Mutations in an antibody Fv modelled against a DUF397 protein

The target was a DUF397 domain-containing protein from Endozoicomonas, possibly one domain of it: MNSYFEKDSHFKKSLACPPCFNVRCVTVAISPNQEVAMRNSSDPQKTTLVFNRDEWDAFIKGVKGGDFDIR

The starting antibody Fv had these heavy and light chains: VH: QVQLVESGPALVKPTQTLTLTCSFSGFSLTTPGILVSWIRQPPGKALEWLALINSKDEKAYSSSLKTRLTISKDTSKSQVVLTMTNMDPVDTATYYCARGYWDDTNHDLSIDLWGRGTLVTVSS VL: QPVLTQPPSASGTPGQRVTISCSGSSSDKAFYNVSWYQQVPGTAPKLLIYGNDERPSGVPDRFSGSKSATSASLAISGLQSEDEADYYCAAVVDVDNLTLVFGGGTKLTVL

Folding the sequences together gives this model.
Amino acid sequence: MNSYFEKDSHFKKSLACPPCFNVRCVTVAISPNQEVAMRNSSDPQKTTLVFNRDEWDAFIKGVKGGDFDIR
Amino acid sequence: QVQLVESGPALVKPTQTLTLTCSFSGFSLTTPGILVSWIRQPPGKALEWLALINSKDEKAYSSSLKTRLTISKDTSKSQVVLTMTNMDPVDTATYYCARGYWDDTNHDLSIDLWGRGTLVTVSS
Amino acid sequence: QPVLTQPPSASGTPGQRVTISCSGSSSDKAFYNVSWYQQVPGTAPKLLIYGNDERPSGVPDRFSGSKSATSASLAISGLQSEDEADYYCAAVVDVDNLTLVFGGGTKLTVL
């Protein structure tokens, strides 16, 4: 795994995820070499999924198009 | 400079209610992530977390003691108050007021500044 | 009830490296980021490590921390007589109720 993703401070949550004690959010880190990692903030095992730029760009395009909206 | 000071010491009889006041200076309970916590330590025993309160008046309590605990703050006086009902001799301990920081992205809670502690004795 | 388990004691000689473990109450139960505290007898605890491996200003770099999902470790290298103290780990074990738990403590003796 890219060592950039071993540091917790590199992970950020969306501004749409409000700060509070019980917040559960998707967190994302974007490395200088444009790899992207994703975590569930409530997962104490810190399972980390890593994507290349093309995979991430496609995912974001799908999200903006509503592909993953929950009804 | 930056400090927290607990009220007391106190001598309390069984069944009575304990009220402890934490007076702090050199920081304010207005910054996101900053919190004040109460922790106790019975003589010769381990630290036990009791409660905390943050700048947004969000509160958390030890699950085993939550029916007996109330935490509140007065930001204008730089004070946090802990009330503990139905005191018992097993509650005899040093009670600490402490400042902490909660990182809600990584679920990291640290207690970076501790008061000197106050002895609470519960006896008949 | 959530518990963090530490060995009740540890020892070492000056100059040696000592590690103190902290693990969840069940082998399957992970816990969140750990902080470590030093308590010299008769004094309040002092923060040594936060965020699993970060040192606050003023803590010597001979103190270090590490963590997996279910266990954590404090290492003290270059052991000194002044390191004789009680050491506690602490972590959040349940984010739904934001429950902070301290370990049972480890008494470190410097021989």
């Amino acid at each position: 795994m890219n060592s950039y993703f071993e540091k917790d401070s590199h992970f950020k949550k969306s501004l749409a995820c409000p700060p509070c004690f019980n917040v559960r959010c998707v967190t994302v880190a974007i490395s200088p070499n444009q790899e992207v990692a994703m975590r569930n903030s409530s997962d104490p095992q810190k399972t980390t999924l890593v994507f290349n730029r093309d995979e991430w760009d496609a995912f974001i395009k799908g999200v903006k198009g509503g592909d993953f909206d929950i009804r | 400079q930056v400090q927290l000071v607990e009220s007391g010491p106190a001598l309390v009889k069984p069944t009575q209610t304990l009220t402890l006041t934490c007076s702090f200076s050199g920081f304010s309970l207005t910054t996101p992530g900053i919190l004040v916590s109460w922790i106790r330590q019975p003589p010769g025993k381990a630290l036990e977390w009791l409660a905390l309160i943050n700048s947004k008046d969000e509160k958390a309590y030890s699950s085993s003691l939550k029916t007996r605990l109330t935490i509140s703050k007065d930001t204008s006086k730089s004070q946090v108050v802990l009330t503990m009902t139905n005191m018992d001799p097993v509650d005899t301990a040093t009670y600490y007021c402490a400042r902490g920081y909660w990182d809600d992205t990584n679920h990291d809670l640290s207690i970076d500044l501790w008061g000197r502690g106050t002895l609470v004795t519960v006896s008949s | 009830q959530p518990v963090l388990t530490q060995p009740p004691s540890a020892s070492g000689t000056p100059g040696q490296r000592v590690t103190i473990s902290c693990s969840g109450s069940s082998s399957d139960k992970a816990f969140y980021n750990v902080s470590w505290y030093q308590q010299v007898p008769g004094t309040a605890p002092k923060l040594l490590i936060y965020g699993n491996d970060e040192r606050p200003s003023g803590v010597p770099d001979r103190f270090s921390g590490s963590k997996s999902a279910t266990s954590a470790s404090l290492a003290i290298s270059g052991l000194q007589s002044e390191d004789e103290a009680d050491y506690y780990c602490a972590a959040v074990v349940d984010v739904d109720n934001l429950t902070l738990v301290f370990g049972g403590g480890t008494k470190l003796t410097v021989l």

The site was mostly loop, taking in K7, F11 to K13, P18 to R24, S41 to P44 and K46, along with D8 in a helix and T27 and R39 in strands. Target residues carry no prefix, while H: and L: mark the antibody's heavy and light chains, each numbered sequentially rather than by an antibody scheme. Every structure was computed and every outcome came from comparing predicted interfaces, with nothing measured. Each mutant was made from the best design so far and judged against it. The starting design had no dependable placement on the target.

Mutant 1. L:N33T+L:D96E put a branched hydroxyl side chain in CDR-L1 and lengthened an acid in CDR-L3. Neither original residue had contacts that could be trusted. The mutant was less likely to bind, by the model, and the starting design was kept. Its placement was also uncertain, so no contact explained the decline.

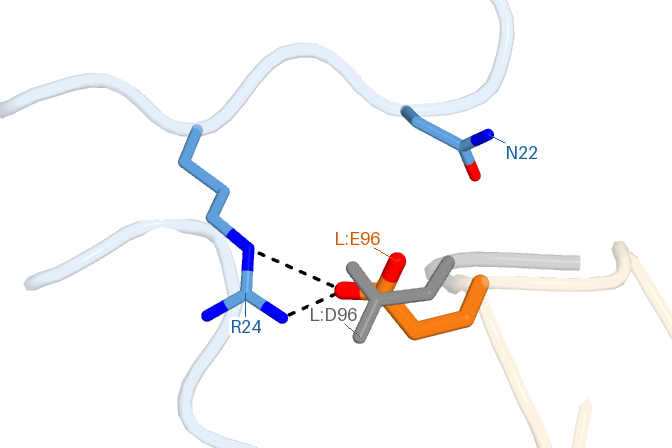
L:D96E is shown near target N22 and R24, with the old side chain gray, the new one orange and the target's residues blue, as in all the close-ups. Throughout, dashed lines are the polar contacts of just the one model drawn; the text counts only contacts that most of the models share.

Mutant 2. H:N106S+L:N97Q shortened an asparagine in CDR-H3 and lengthened one in CDR-L3, both without known partners. A weaker binder was expected, and the pair was dropped. These polar exchanges left the docking unresolved and the cause unclear.

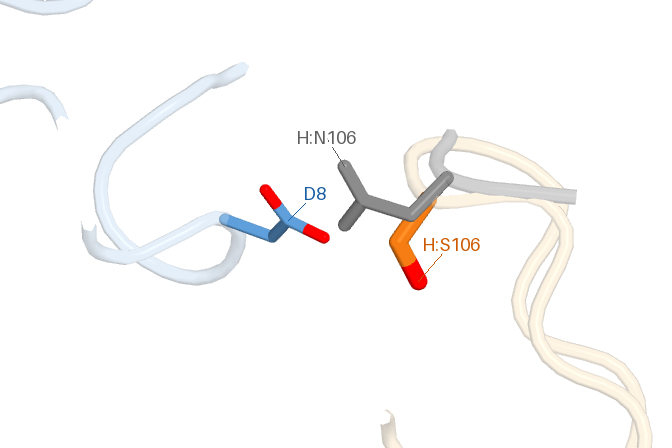
H:N106S is shown with target D8.

Mutant 3. H:D104Y+L:V95E traded an acid for an aromatic ring in CDR-H3 and a small hydrophobe for an acid in CDR-L3, again at positions with no assignable contacts. The model rated this mutant less likely to bind. It offered no reliable structure from which to read a reason, and the starting design remained.

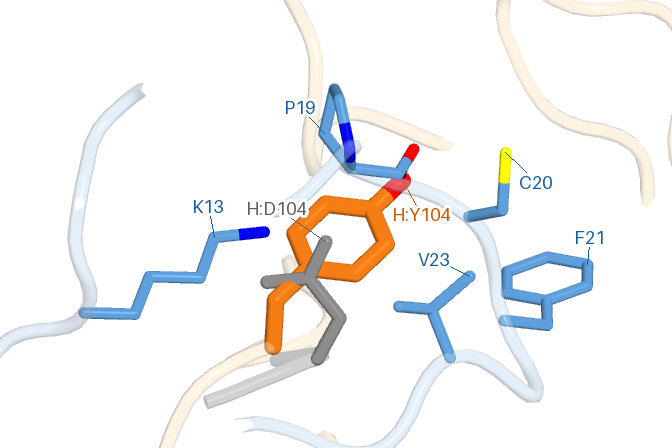
H:D104Y is shown among target K13, P19, C20, F21 and V23.

Mutant 4. H:T105V+L:V95N replaced a CDR-H3 hydroxyl with a methyl group and put an amide in CDR-L3. What the old residues touched was unknown. The mutant was expected to be a stronger binder and became the best design so far, with a defined position on the target. H:V105 nestled against F11, K12, K13 and T27, while L:N95 only grazed F21 to R24 and S42. An aromatic ring and the hydrocarbon stems of lysines plausibly suited valine better than threonine, although the two mutations were not tested apart.

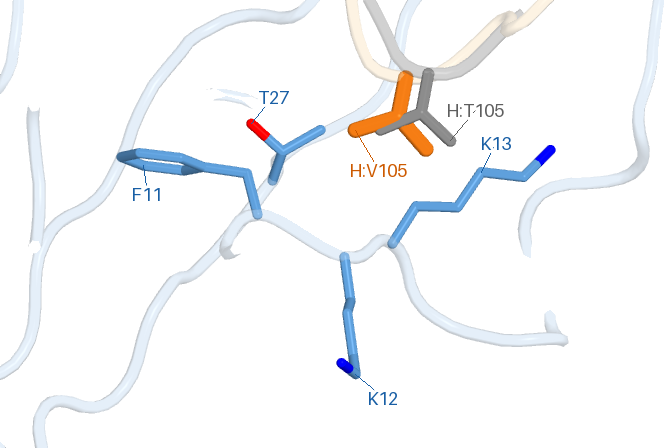
H:T105V is shown with target F11, K12, K13 and T27.

Mutant 5. L:A30S+L:Y32P altered CDR-L1, where L:A30 rested on P44 and L:Y32 lay against S42 and P44, hydrogen bonding to the S42 backbone. Binding became far less likely, by the model, and the mutant was discarded. No credible complex remained. Proline restricts the backbone and cannot donate a hydrogen bond, and serine made a nonpolar contact more polar, so either could have loosened the hold on this target loop.

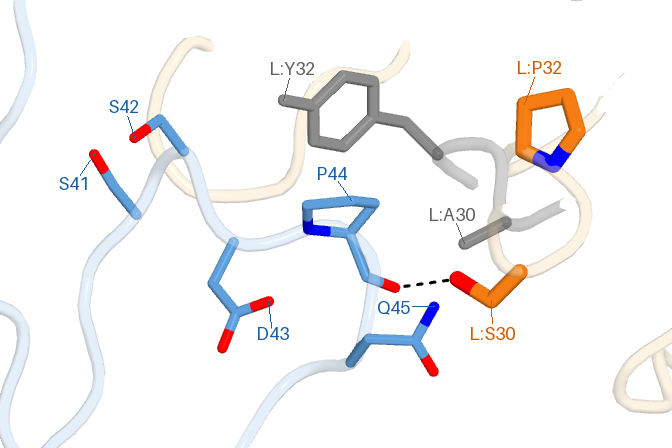
L:Y32P and L:A30S are shown beside target S41 to Q45.

Mutant 6. H:H107D+L:E54Q added an acid to CDR-H3 and removed one from CDR-L2. H:H107 had touched S41 and S42 and hydrogen bonded to the S41 backbone, and L:E54 had formed a salt bridge with K7. The prediction was a much weaker binder, which was not kept. The model could no longer place the antibody. Glutamine could not preserve the charge pair with K7, and aspartate may have been too short and too charged to stand in for histidine.

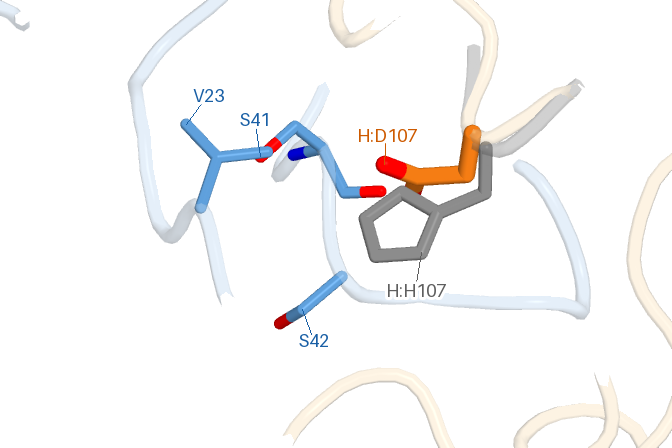
H:H107D is shown with target V23, S41 and S42, the mutant being laid onto the earlier design's pose.

Mutant 7. H:E58D+L:F31Q shortened a CDR-H2 glutamate that lay against C20 and F21, and replaced a CDR-L1 phenylalanine that just brushed P44. This mutant was less likely to bind, by the model, and was set aside. Its contacts were unresolved. Aspartate may have fallen short of C20 and F21, though the lost ring could also have mattered.

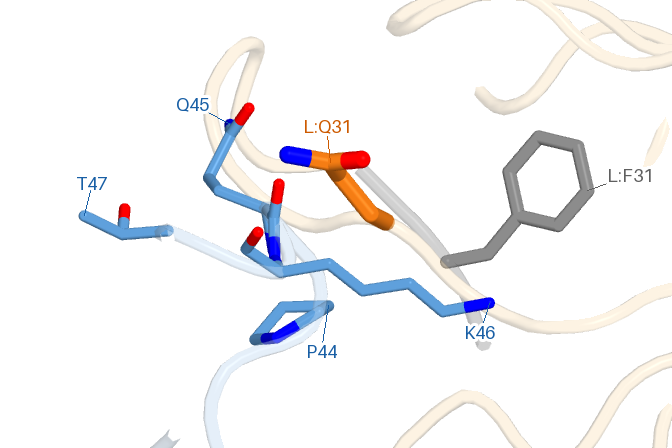
L:F31Q is shown near target P44, Q45, K46 and T47, with the mutant laid onto the earlier design's pose.

Mutant 8. H:N54S+L:N33R changed two asparagines. H:N54, in CDR-H2, had leaned on F21, and L:N33 had hydrogen bonded to D8 and K46. The mutant was expected to be a far weaker binder and was rejected. Its docking was unreliable. Serine offered F21 less surface, and arginine, although complementary to D8, probably brought too much bulk and positive charge next to K46.

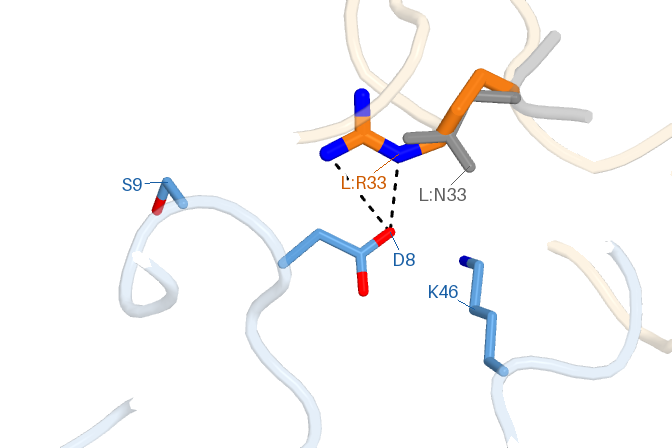
L:N33R is shown with target D8, S9 and K46.

Mutant 9. H:D104E+H:V105E placed two glutamates in CDR-H3. H:D104 had made a salt bridge with K13 and touched P19 and V23, and H:V105 had sat against F11, K12, K13 and T27. By the model, the chance of binding fell sharply, and the pair was abandoned. No clear arrangement emerged. Despite the nearby lysines, a carboxylate probably fitted poorly where valine had met F11, and the longer acid at H:104 may have misaligned the salt bridge.

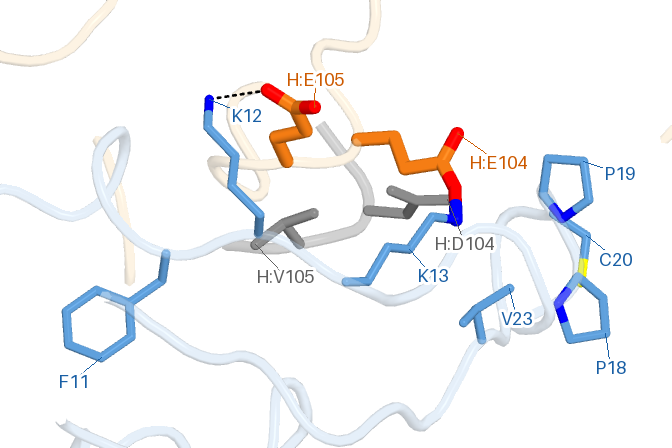
H:D104E and H:V105E are shown with target F11, K12, K13, P18, P19, C20 and V23.

Mutant 10. L:F31V+L:L98W shrank the residue that skimmed P44 and enlarged a CDR-L3 leucine in contact with F21. A weaker binder was predicted, so the best design so far stood. The new side chains could not be located with confidence. Tryptophan may have crowded F21, but its effect could not be separated from that of the valine.

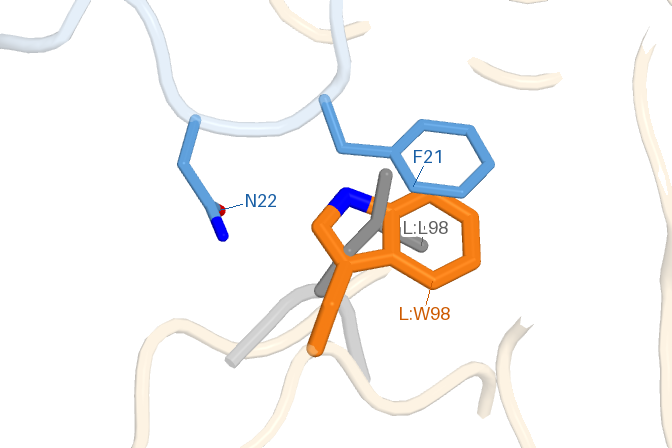
L:L98W is shown beside target F21 and N22.

Mutant 11. H:N106G+L:N95S trimmed two side chains. H:N106 had lain against D8 and hydrogen bonded to its backbone, whereas L:N95 had only fringe contacts with F21 to R24 and S42. The model judged binding less likely, and neither mutation was retained. The antibody's position became uncertain, perhaps because glycine gave up the side-chain contact with D8 and made CDR-H3 more flexible.

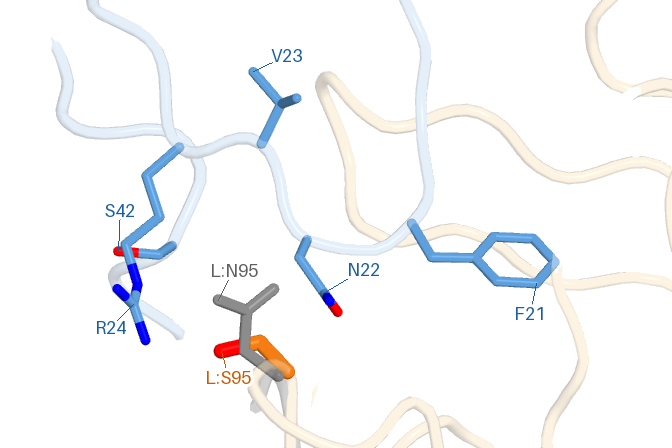
L:N95S is shown near target F21, N22, V23, R24 and S42.

Mutant 12. L:A30F+L:F31I rearranged the hydrophobic residues by P44, which L:A30 touched directly and L:F31 only marginally. This mutant was expected to be a weaker binder and went no further. It had no trustworthy docking. Both mutants lacking L:A30 had fared worse, as had all three lacking L:F31, but each carried a second mutation. A need for a small nonpolar residue at L:30 was only a guess, and the faint contact of L:F31 explained little.

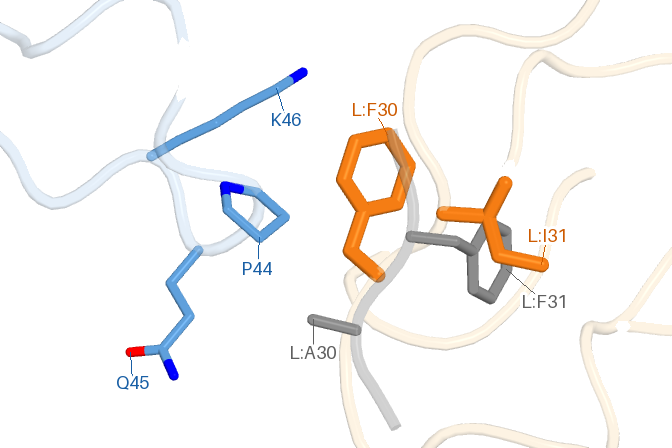
L:A30F and L:F31I are shown with target P44, Q45 and K46.

Mutant 13. H:D104G+H:N106D moved an acid along CDR-H3, replacing both the salt-bridge partner of K13 and the asparagine bonded to the D8 backbone. The mutant was much less likely to bind, by the model, and was dropped. Its interface could not be resolved. The likely costs were the lost pairing with K13 and a new negative charge beside D8.

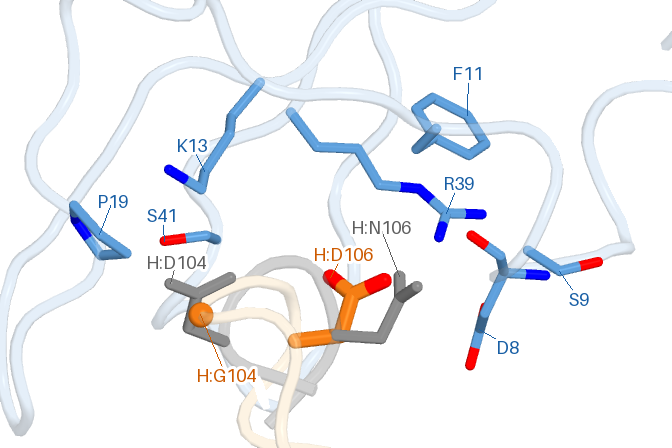
H:D104G and H:N106D are shown with target D8, S9, F11, K13, P19, R39 and S41.

Mutant 14. L:Y32R+L:N33D put opposite charges side by side in CDR-L1. The tyrosine had contacted S42 and P44, and the asparagine had hydrogen bonded to D8 and K46. A stronger binder was expected, and this became the best design so far. L:R32 kept the tyrosine's contacts and hydrogen bonded to the backbones of both S41 and S42. L:D33 formed a salt bridge with K46, though it sat close to the like charge of D8. The added bonds probably outweighed that repulsion. In the heavy chain, H:L35 reached F21, H:H107 now bonded to the V23 backbone and the S41 side chain, and H:K56 lost a bond to the P19 backbone.

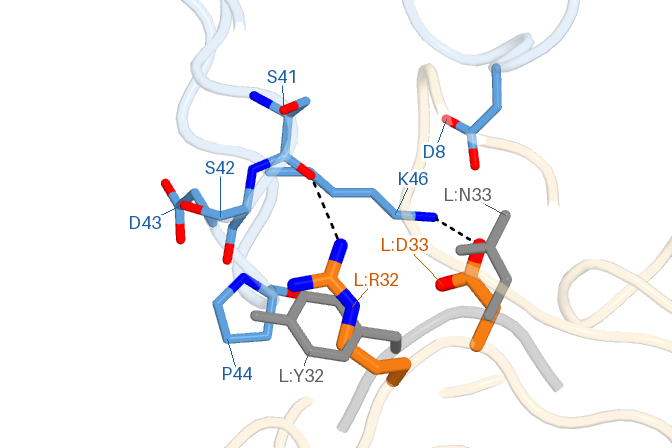
L:Y32R and L:N33D are shown with target D8, S41, S42, D43, P44 and K46.

Mutant 15. H:K56H+H:H107I replaced a CDR-H2 lysine resting on P19 and the CDR-H3 histidine that hydrogen bonded to V23 and S41. The model found this mutant far more likely to bind, and both mutations were carried forward. H:H56 scarcely met P19, while H:I107 lay against R24. That arginine also gained a salt bridge with L:D94, but came near the like charge of L:R32, which lost its hold on S42. Isoleucine may have suited the hydrocarbon stem of R24, which would also fit the poor showing of aspartate here. Still, the contacts did not fully explain so large a gain, and neither mutation was isolated.

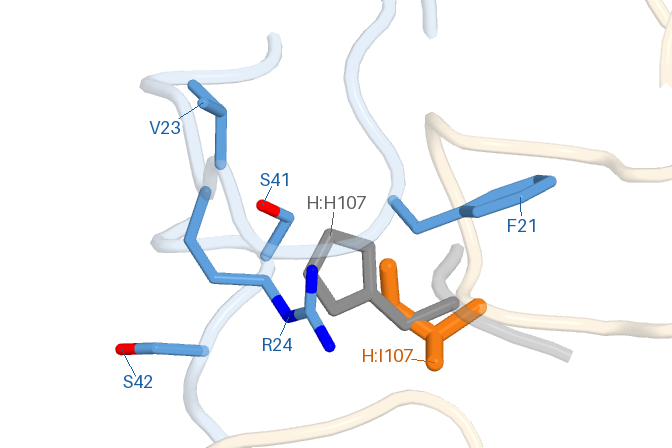
H:H107I is shown with target F21, V23, R24, S41 and S42.

Mutant 16. H:K59Y+L:D33E changed a CDR-H2 lysine at the very edge of F21 and lengthened the aspartate paired with K46. The outcome was a much weaker predicted binder, which was not adopted. The model lost any firm placement. Glutamate's extra carbon may have spoiled the fit between K46 and D8, suggesting that length mattered as well as charge, though the tyrosine could have been responsible.

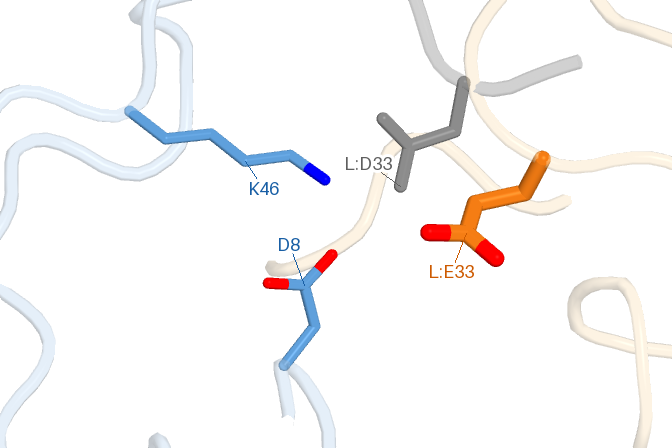
L:D33E is shown with target D8 and K46.

Mutant 17. H:N54V alone replaced the asparagine lying against F21. The mutant was expected to be a stronger binder and became the best design so far. Valine kept the contact with F21. H:A60 joined it there as H:L35 withdrew, H:H56 settled onto P19, and H:W102 gained a hydrogen bond to the P19 backbone. The improvement belonged to this one mutation, probably because a nonpolar side chain matched the aromatic ring better than an amide did, or than the serine of mutant 8.

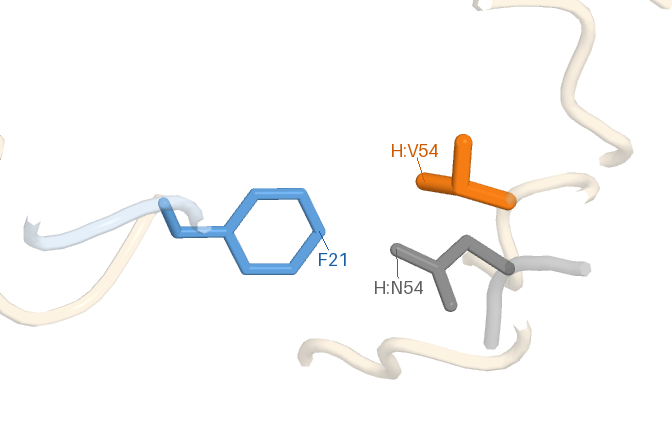
H:N54V is shown against target F21.

Mutant 17 was the best design overall, carrying H:N54V+H:K56H+H:T105V+H:H107I+L:Y32R+L:N33D+L:V95N. It had a confidently modelled interface and was expected to be a far stronger binder than the starting design.

Its sequences were: VH: QVQLVESGPALVKPTQTLTLTCSFSGFSLTTPGILVSWIRQPPGKALEWLALIVSHDEKAYSSSLKTRLTISKDTSKSQVVLTMTNMDPVDTATYYCARGYWDDVNIDLSIDLWGRGTLVTVSS VL: QPVLTQPPSASGTPGQRVTISCSGSSSDKAFRDVSWYQQVPGTAPKLLIYGNDERPSGVPDRFSGSKSATSASLAISGLQSEDEADYYCAAVVDNDNLTLVFGGGTKLTVL

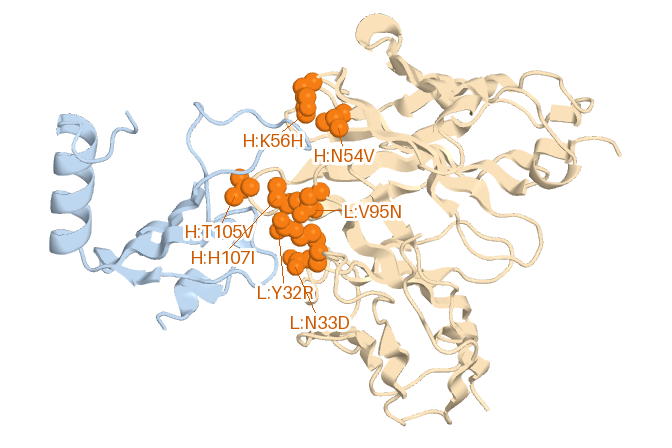
The whole final complex is shown with the target pale blue, the antibody pale orange and the side chains that differ from the start as orange spheres.

The predictions favored a largely nonpolar enclosure for F21, formed by H:L52, H:V54, H:A60, H:W102 and L:L98, with H:E58 reaching the F21 backbone. They also favored branched hydrophobes in CDR-H3, with valine at H:105 against F11, K12, K13 and T27, and isoleucine at H:107 against R24 and S41. Around these contacts, three acids met target lysines: H:D104 with K13, L:D33 with K46 and L:E54 with K7. Backbone hydrogen bonds came from H:N106 to D8, H:W102 to P19 and L:R32 to S41 and S42, while L:A30 and L:R32 covered P44.

The predictions disfavored mutants with acids at H:105, H:106 or H:107, an altered length in an existing acid, or no acid facing K7 or K13. The same held for arginine at L:33, proline at L:32, glycine at H:104 or H:106, and bulky aromatics at L:30 or L:98. Apart from H:N54V, every mutation was tested with a partner, so these preferences remained inferences from paired changes.